# A helical minibinder against a Coprobacillaceae PD-(D/E)XK nuclease domain protein

The target is a PD-(D/E)XK nuclease domain-containing protein from Coprobacillaceae, and the sequence used here may be a single domain of it.

Target sequence: GNVINAIDYLSDVLENSISYYDNYESFYHGFMIGFLKADGYEVKSNRESGKGRFDIALIPARKTKTCIVIECKHSFHEDDLIEDSQKAAKQIERNDYLKSFESKGYRQVLGYGISFYKKQCYVTKV

The site spans target helices bearing Phe27, Tyr28, Phe31, Phe35 and Leu36, strands bearing Tyr41, Tyr112, Ile114 and Cys121, and loops around Ala38 and Lys119. The binder has 63 residues and meets this surface with two helices and the loop between them.

Starting binder sequence: MELTEEERRRKEELEAMVAPFKMARKLLKIIKKDVPGDDPGIDQRLKRVEKYEKYYEEELKKQ

Structure prediction before any mutation:
Amino acid sequence: GNVINAIDYLSDVLENSISYYDNYESFYHGFMIGFLKADGYEVKSNRESGKGRFDIALIPARKTKTCIVIECKHSFHEDDLIEDSQKAAKQIERNDYLKSFESKGYRQVLGYGISFYKKQCYVTKV
Amino acid sequence: MELTEEERRRKEELEAMVAPFKMARKLLKIIKKDVPGDDPGIDQRLKRVEKYEKYYEEELKKQ
């Protein structure tokens, strides 16, 4: 199923990399796509290579369910985690991602900025 | 040397697998608090992430 495909993808990234950190963003991106799937939801994602960020939308088939928008940012240092999660949340606001889904008819849309550094992460709600 | 290169690589790979599950669990718990009512899709995701997090943590302890 989709979970096994996600594990295979992550294993391939680790095997084909000289350094885990060279593919860090790609690793987390593939993980999120594979493990956030659920029946009745579509996962859409965009990633800009080399920018240290990607976004993910969890889009329910029924518009009466909650749509979730996530912006992920790779931090350069552990001390940057809180600020980077806040910047990611502000990027969701600046790009009007929530209003974009609301205009398509989704009743409730929630946004989250996530930062990660090595094995740590921080989450800021929009 | 207490670990061979193969053992060191395996341990590093297991540590790398645990981290994203911890991140996803943290996120999903926050989402669960914010979403009105019960949402089986959120619960389904959370249970799955917790299962794999535990699996990889136990595998890491065997190293």

All structures here are predicted, and every outcome is computed from them, with nothing measured. Each trial mutates the running best, initially the starting design. In what follows, residues belong to the binder unless identified as the target's.

## The middle of helix 1

Trial 1, Pro20→Trp/Met23→Arg, comes out far behind the starting design in the prediction. Pro20 originally rests against the target's Phe27, Tyr28 and Phe31, while Met23 lies among the target's Tyr28, Met32, Ile114 and Cys121. The mutant cannot be placed reliably, so there are no new contacts to read. A bulky ring and a charge in this largely nonpolar patch are both plausible causes.

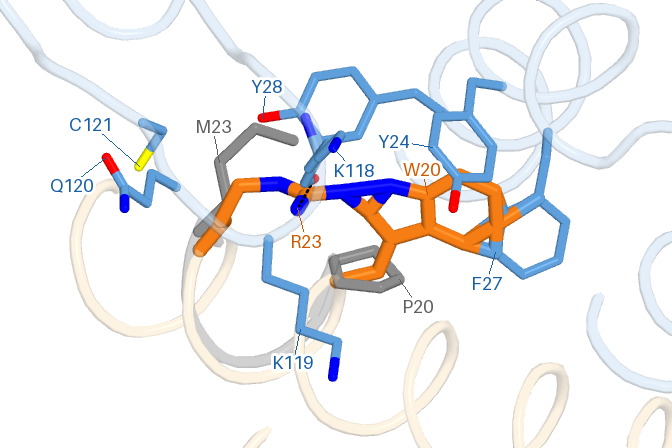
Pro20→Trp/Met23→Arg near the target's Phe27, Tyr28 and Cys121, with old side chains in gray, new ones in orange and target residues in blue. In every panel, a dashed line is a polar contact in that particular model; the text counts only contacts that most of the models share.

In trial 2, Glu15→Tyr/Leu27→Trp scores about level with the starting design, which stays in place. Tyr15 trades a salt bridge with the target's Lys119 for a hydrogen bond. Trp27 leaves the target's Tyr112, reaches its Met32, Leu36 and Ile70, and hydrogen-bonds to its Tyr28. Met23 meanwhile loses the target's Met32 and Ile114, so the larger ring may mostly take over surface already in use.

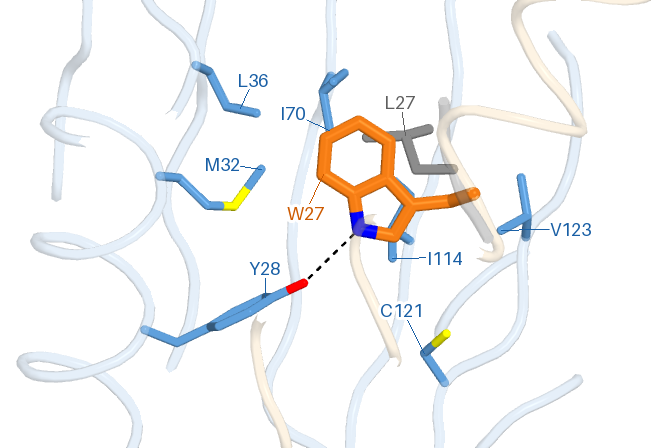
Leu27→Trp among the target's Tyr28, Met32, Leu36, Ile70 and Ile114.

Trial 3 makes Ala19→Val/Met23→His and comes out ahead in the prediction. Val19 touches the target's Lys119, as alanine does. His23 gives up the target's Met32 and Ile114 but hydrogen-bonds to its Tyr28 and the backbone of its Lys119. Histidine's compact ring can both donate and accept hydrogen bonds, which probably suits this polar edge of a greasy patch, although valine's share cannot be separated. Both mutations enter the running best.

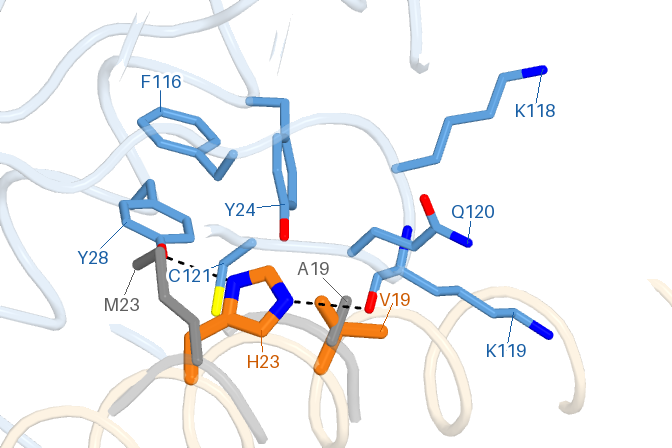
Ala19→Val/Met23→His beside the target's Tyr28, Lys119, Gln120 and Cys121.

Arg9→Tyr/His23→Trp, in trial 4, scores below the running best. Tyr9 finds a hydrogen bond to the backbone of the target's Glu15, where arginine has no lasting partner. Trp23 keeps the backbone bond to the target's Lys119 and reaches its Phe116, but no longer hydrogen-bonds to its Tyr28. Tryptophan lacks histidine's second ring nitrogen, and extra bulk may be a poor replacement.

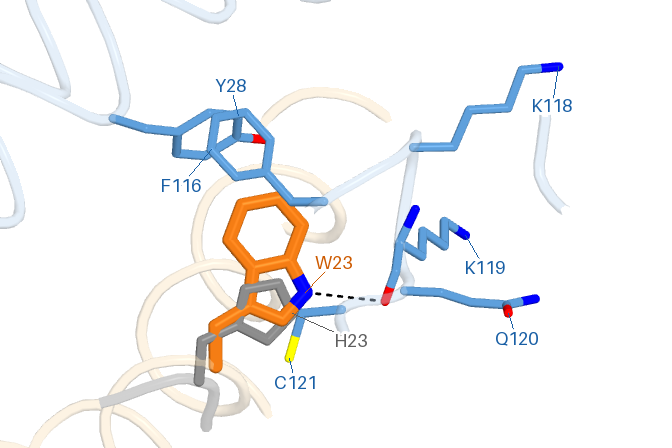
His23→Trp with the target's Tyr28, Phe116 and Lys119.

## The far end of helix 1 and the face of helix 2

With Ile30→Tyr/Tyr52→Ile, trial 5 leaves the prediction essentially unchanged and is not kept. Tyr30 still lies against the target's Tyr112 and Val123, and its backbone adds a hydrogen bond to that tyrosine. On helix 2, Ile52 only grazes the target's Phe35, which Tyr52 leans on. A gain and a loss may cancel, or neither may matter much.

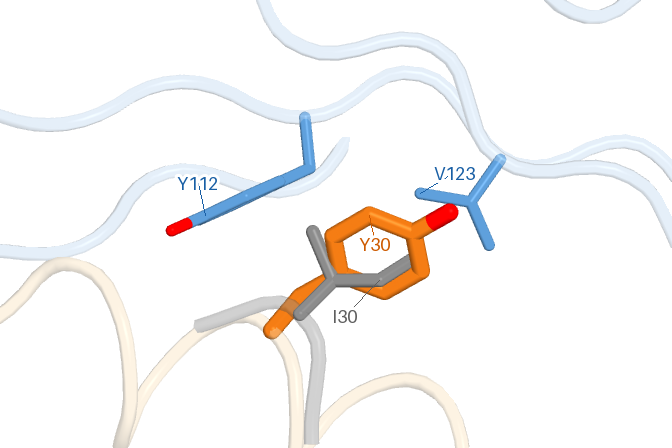
Ile30→Tyr next to the target's Tyr112 and Val123.

Trial 6, Asp34→Glu/Arg45→Asp, comes out behind in the prediction. Glu34 keeps the hydrogen bond to the target's Tyr112 but loses the salt bridge to its Lys125. Asp45 no longer reaches the target's Tyr41 or bonds to the backbone of its Leu36. A short carboxylate offers neither arginine's hydrocarbon stem nor its hydrogen-bond donors, though either mutation could account for the decline.

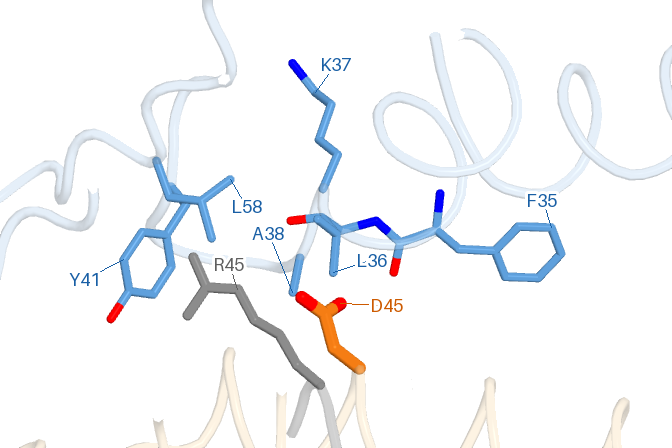
Arg45→Asp near the target's Leu36, Ala38 and Tyr41.

## Helix 1 along the target's aromatic patch

In trial 7, Ala16→Arg/Met17→Lys/Pro20→Tyr scores below the running best. Neither Arg16 nor Lys17 settles against the target, and methionine's contact with the target's Leu10 disappears. Tyr20 keeps proline's aromatic neighbours and adds the target's Tyr24. The ring may hold the helix away from the surface, which would also fit Glu13 losing the target's Leu14.

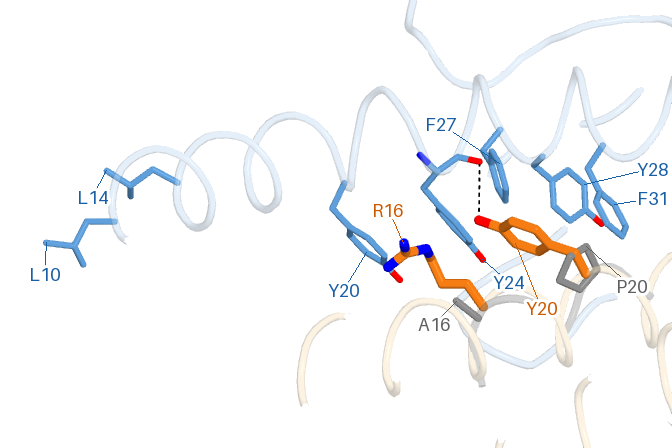
Ala16→Arg/Pro20→Tyr facing the target's Tyr24, Phe27, Tyr28 and Phe31.

Trial 8 introduces Arg9→Lys/Glu13→Ile and roughly ties with the running best, so neither mutation is retained. Lys9 just brushes the target's Glu15. Ile13 keeps glutamate's contact with the target's Leu14 and adds its Ser11. This early stretch of helix 1 seems to be peripheral to the interface.

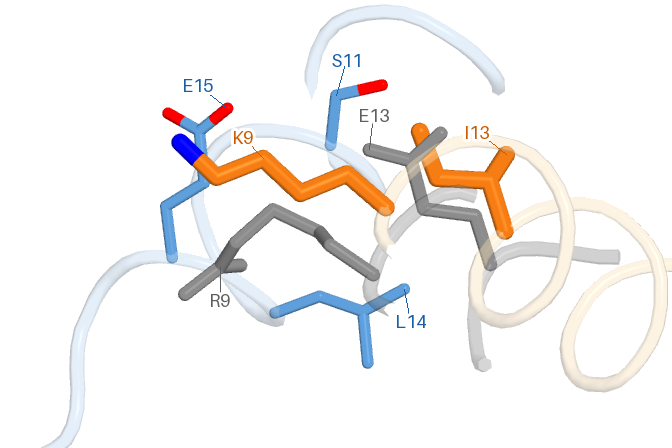
Arg9→Lys/Glu13→Ile beside the target's Ser11, Leu14 and Glu15.

Val19→Glu/Pro20→Tyr/Ile31→Thr puts trial 9 far behind in the prediction. Glu19 touches the target's Lys119 without forming a salt bridge, Tyr20 again meets the aromatic patch, and Thr31 presents a smaller, more polar group to the target's Ile68 and Tyr112. These similar contacts do little to explain so large a drop. However, Arg48 and Val49 stop resting on the target's Phe35, suggesting a disturbance that extends to helix 2.

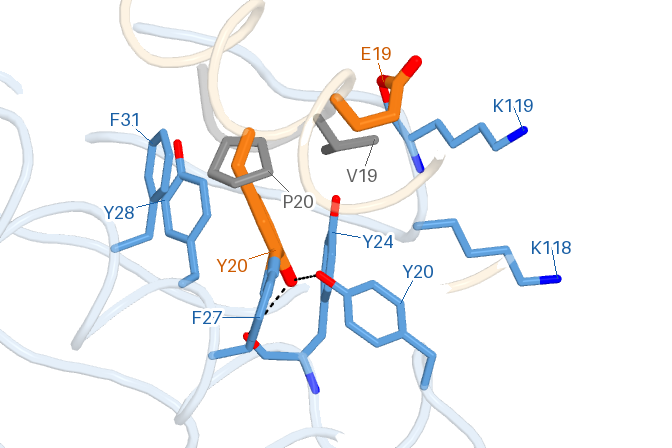
Val19→Glu/Pro20→Tyr with the target's Tyr24, Phe27, Tyr28, Phe31 and Lys119.

Trial 10, Met17→Lys/Pro20→Ala/Lys29→Glu, scores below the running best. Lys17 meets the target's Phe27 in place of its Leu10, and Ala20 retains only the target's Phe31 from proline's neighbours. Position 29 has no stable partner with either charge. Thinner hydrophobic coverage is a plausible cause, but no single mutation can be blamed.

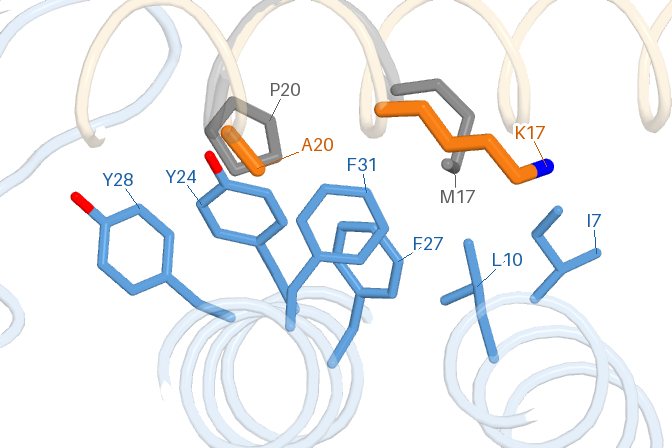
Met17→Lys/Pro20→Ala near the target's Leu10, Phe27 and Phe31.

In trial 11, Pro20→Ala/Ala24→Leu scores above the running best and replaces it. Ala24 reaches only the target's Phe31, whereas Leu24 also spreads over its Met32, Phe35 and Leu36. Ala20 sits against the target's Phe27 and Phe31. Leucine probably fills hydrophobic space that alanine leaves open, and removing proline may regularize the helix. Since Pro20→Ala also appears in trial 10, the improvement can be assigned only to the pair.

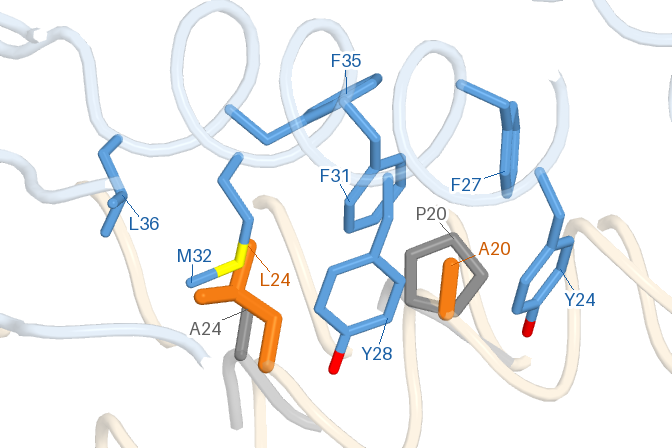
Pro20→Ala/Ala24→Leu against the target's Phe27, Phe31, Met32, Phe35 and Leu36.

## Around the target's Cys121 and Leu36

Trial 12 makes Lys26→Asp/Leu28→Tyr and comes out far behind in the prediction. Lys26 hydrogen-bonds to the backbone of the target's Cys121, while Asp26 finds no lasting partner. Tyr28 gains a backbone bond to the target's Leu36, but Leu24 loses the target's Met32, and Leu27 the target's Ile70 and Tyr112. The new bond may come at the expense of central packing, and the acid may contribute too.

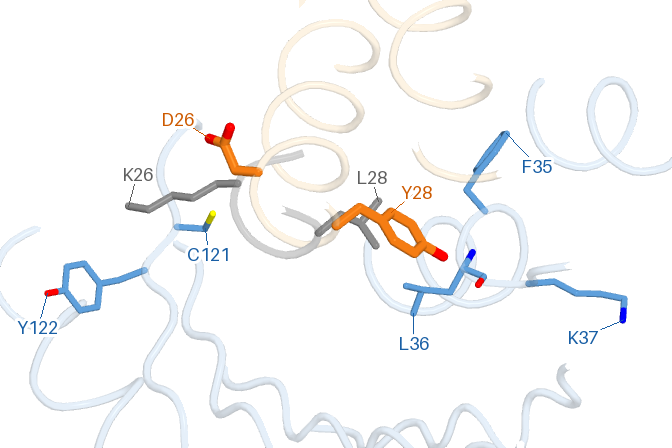
Lys26→Asp/Leu28→Tyr with the target's Leu36, Lys37 and Cys121.

Glu13→Trp/His23→Val/Ile30→Ala, in trial 13, scores far below the running best. Trp13 hydrogen-bonds to the target's Ser11, Ala30 falls short of the target's Val123, and the binder shifts its position. Val23 touches the target's Met32, Ile114 and Cys121, but its side chain cannot make histidine's hydrogen bonds. Those bonds may help hold the helix in register.

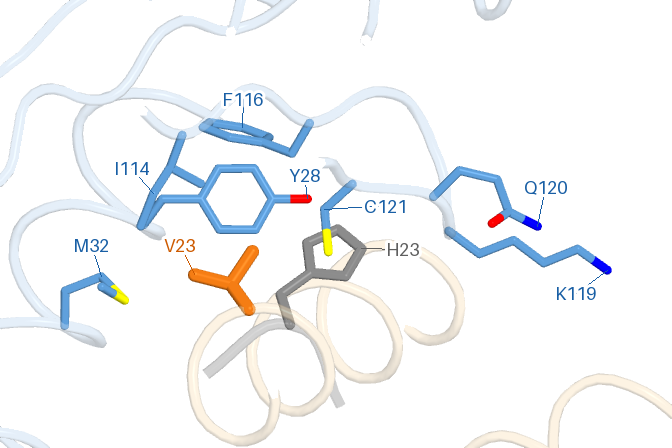
His23→Val among the target's Tyr28, Met32, Ile114 and Cys121.

For trial 14, Lys26→Leu/Arg45→Lys, the prediction is about even and the running best stands. Leu26 gives up the backbone bond to the target's Cys121, which suggests that losing this bond alone does not explain trial 12. Lys45 behaves much like arginine, lying along the target's Leu36 and Tyr41 and bonding to the backbone of its Leu36 and Ala38.

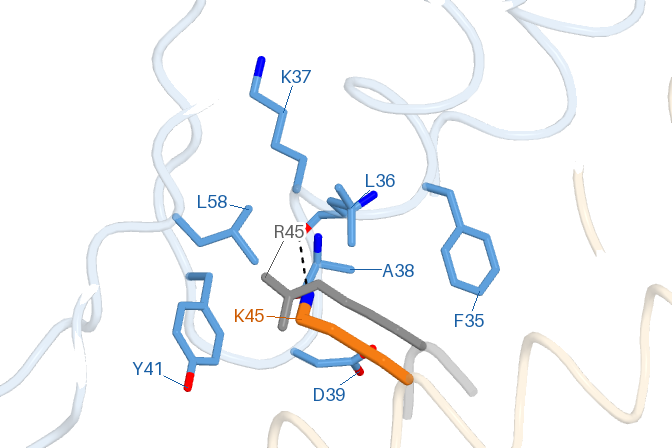
Arg45→Lys beside the target's Leu36, Ala38, Asp39 and Tyr41.

Trial 15, His23→Val/Tyr56→Ala, comes out far behind in the prediction. Val23 still touches the target's Tyr28 and Cys121, but the hydrogen bonds are gone again. Ala56 loses only a glancing contact with the target's Ile7. Valine's presence in two large declines points toward position 23, although Tyr56 could also support the binder's own fold.

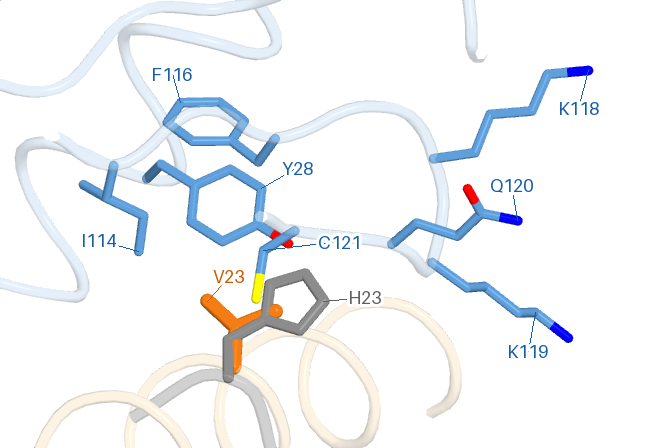
His23→Val near the target's Tyr28, Lys119 and Cys121.

## The hydrophobic faces of both helices

In trial 16, Ala20→Phe/Phe21→Tyr/Tyr56→Gly scores far below the running best. Phe20 spreads across the target's Phe27, Tyr28, Phe31 and Met32, while Leu24 loses the latter two and Tyr21 keeps only the target's Phe35. A ring at position 20 may crowd out its neighbours. Gly56 has no steady contact, and glycine's flexibility could weaken helix 2.

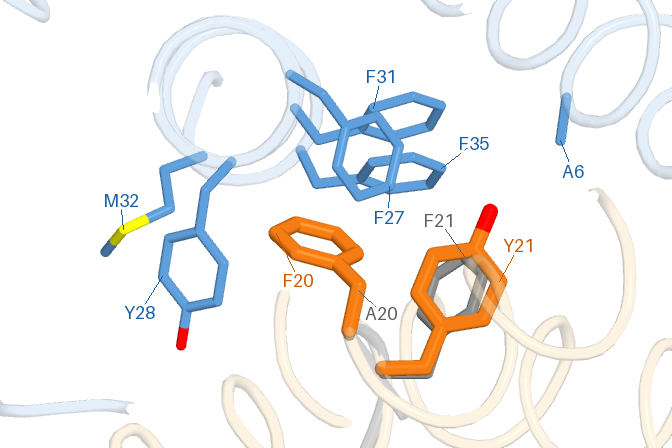
Ala20→Phe/Phe21→Tyr with the target's Phe27, Tyr28, Phe31, Met32 and Phe35.

Met17→Arg/Lys26→Phe leaves trial 17 on a par with the running best and is not carried forward. Arg17 leans on the target's Phe27 as methionine does, so a positive charge seems tolerable here. Phe26 exchanges the backbone hydrogen bond for nonpolar contact with the target's Ala6, Cys121 and Val123, again suggesting that the bond is dispensable.

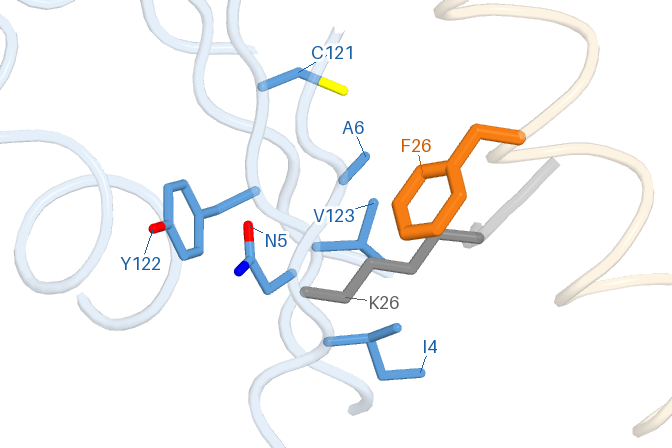
Lys26→Phe next to the target's Ala6, Cys121 and Val123.

Trial 18, Ala20→Ser/Leu27→Ile, scores about the same as the running best, which is retained. Ser20 leaves the target's Phe27 but touches its Tyr28 and Phe31 and hydrogen-bonds to its Tyr24, consistent with a small residue fitting here. Ile27 keeps only the target's Ile114 from leucine's partners. The contacts do not show whether that loss is harmless or offset by serine.

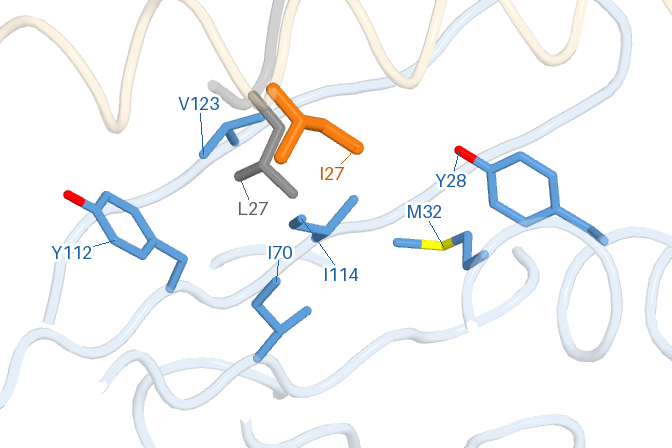
Leu27→Ile among the target's Ile70, Tyr112, Ile114 and Val123.

In trial 19, Ala16→Arg/Phe21→Ala/Arg45→Met comes out ahead in the prediction and becomes the running best. Arg16, unengaged in trial 7, now lies against the target's Tyr24 and Phe27, perhaps because position 20 is small. Ala21 keeps the target's Phe31 but leaves its Phe35, which Arg48 and Val49 now rest against. Met45 forgoes a backbone hydrogen bond, keeps the target's Leu36, Ala38 and Tyr41, and reaches its Leu58. A flexible nonpolar chain plausibly suits that pocket, though the three mutations share the credit.

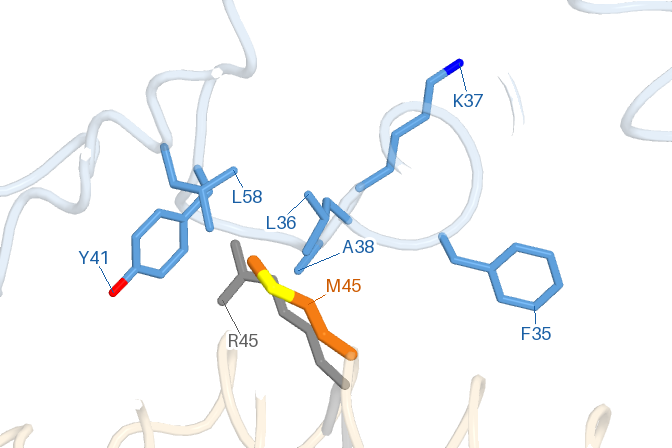
Arg45→Met with the target's Leu36, Ala38, Tyr41 and Leu58.

## The interface as a whole

The overall best is the design from trial 19, which scores far above the start and has a confidently predicted interface. It carries Ala16→Arg/Ala19→Val/Pro20→Ala/Phe21→Ala/Met23→His/Ala24→Leu/Arg45→Met.

Final binder sequence: MELTEEERRRKEELERMVVAAKHLRKLLKIIKKDVPGDDPGIDQMLKRVEKYEKYYEEELKKQ

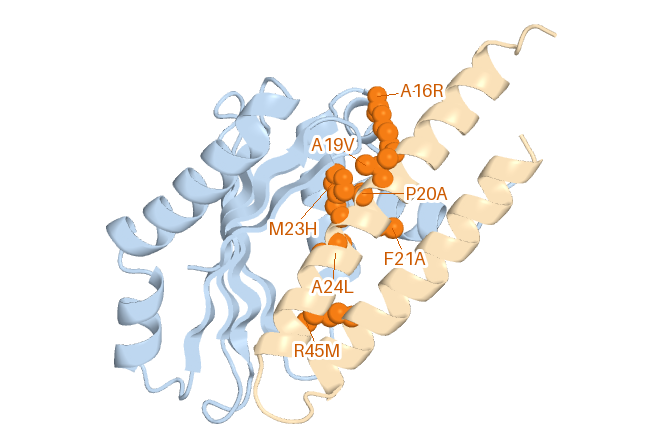
The final complex, with the target in pale blue, the binder in pale orange and side chains that differ from the start as orange spheres.

The predictions favor a hydrophobic face on helix 1 with a polar anchor, though each preference is inferred from combined mutations. The anchor is His23, hydrogen-bonded to the target's Tyr28 and Lys119 backbone. Nearby, a small residue at 20 and leucine at 24 suit the surface around the target's Phe31, and position 21 needs no ring. Nonpolar side chains at 27, 30 and 31 cover the target's strands, while Asp34 pairs with its Lys125. On helix 2, the predictions favor a long side chain at 45, methionine in the best design, with Arg48, Val49 and Tyr52 gathered around the target's Phe35.

The predictions disfavor designs with an aromatic ring at 20, with arginine, tryptophan or valine at 23, or with aspartate at 26 or 45. Extra contacts from positions 9 and 13 bring no evident benefit. Side chains that fit the central patch and leave room for their neighbours are what these predictions favor most consistently.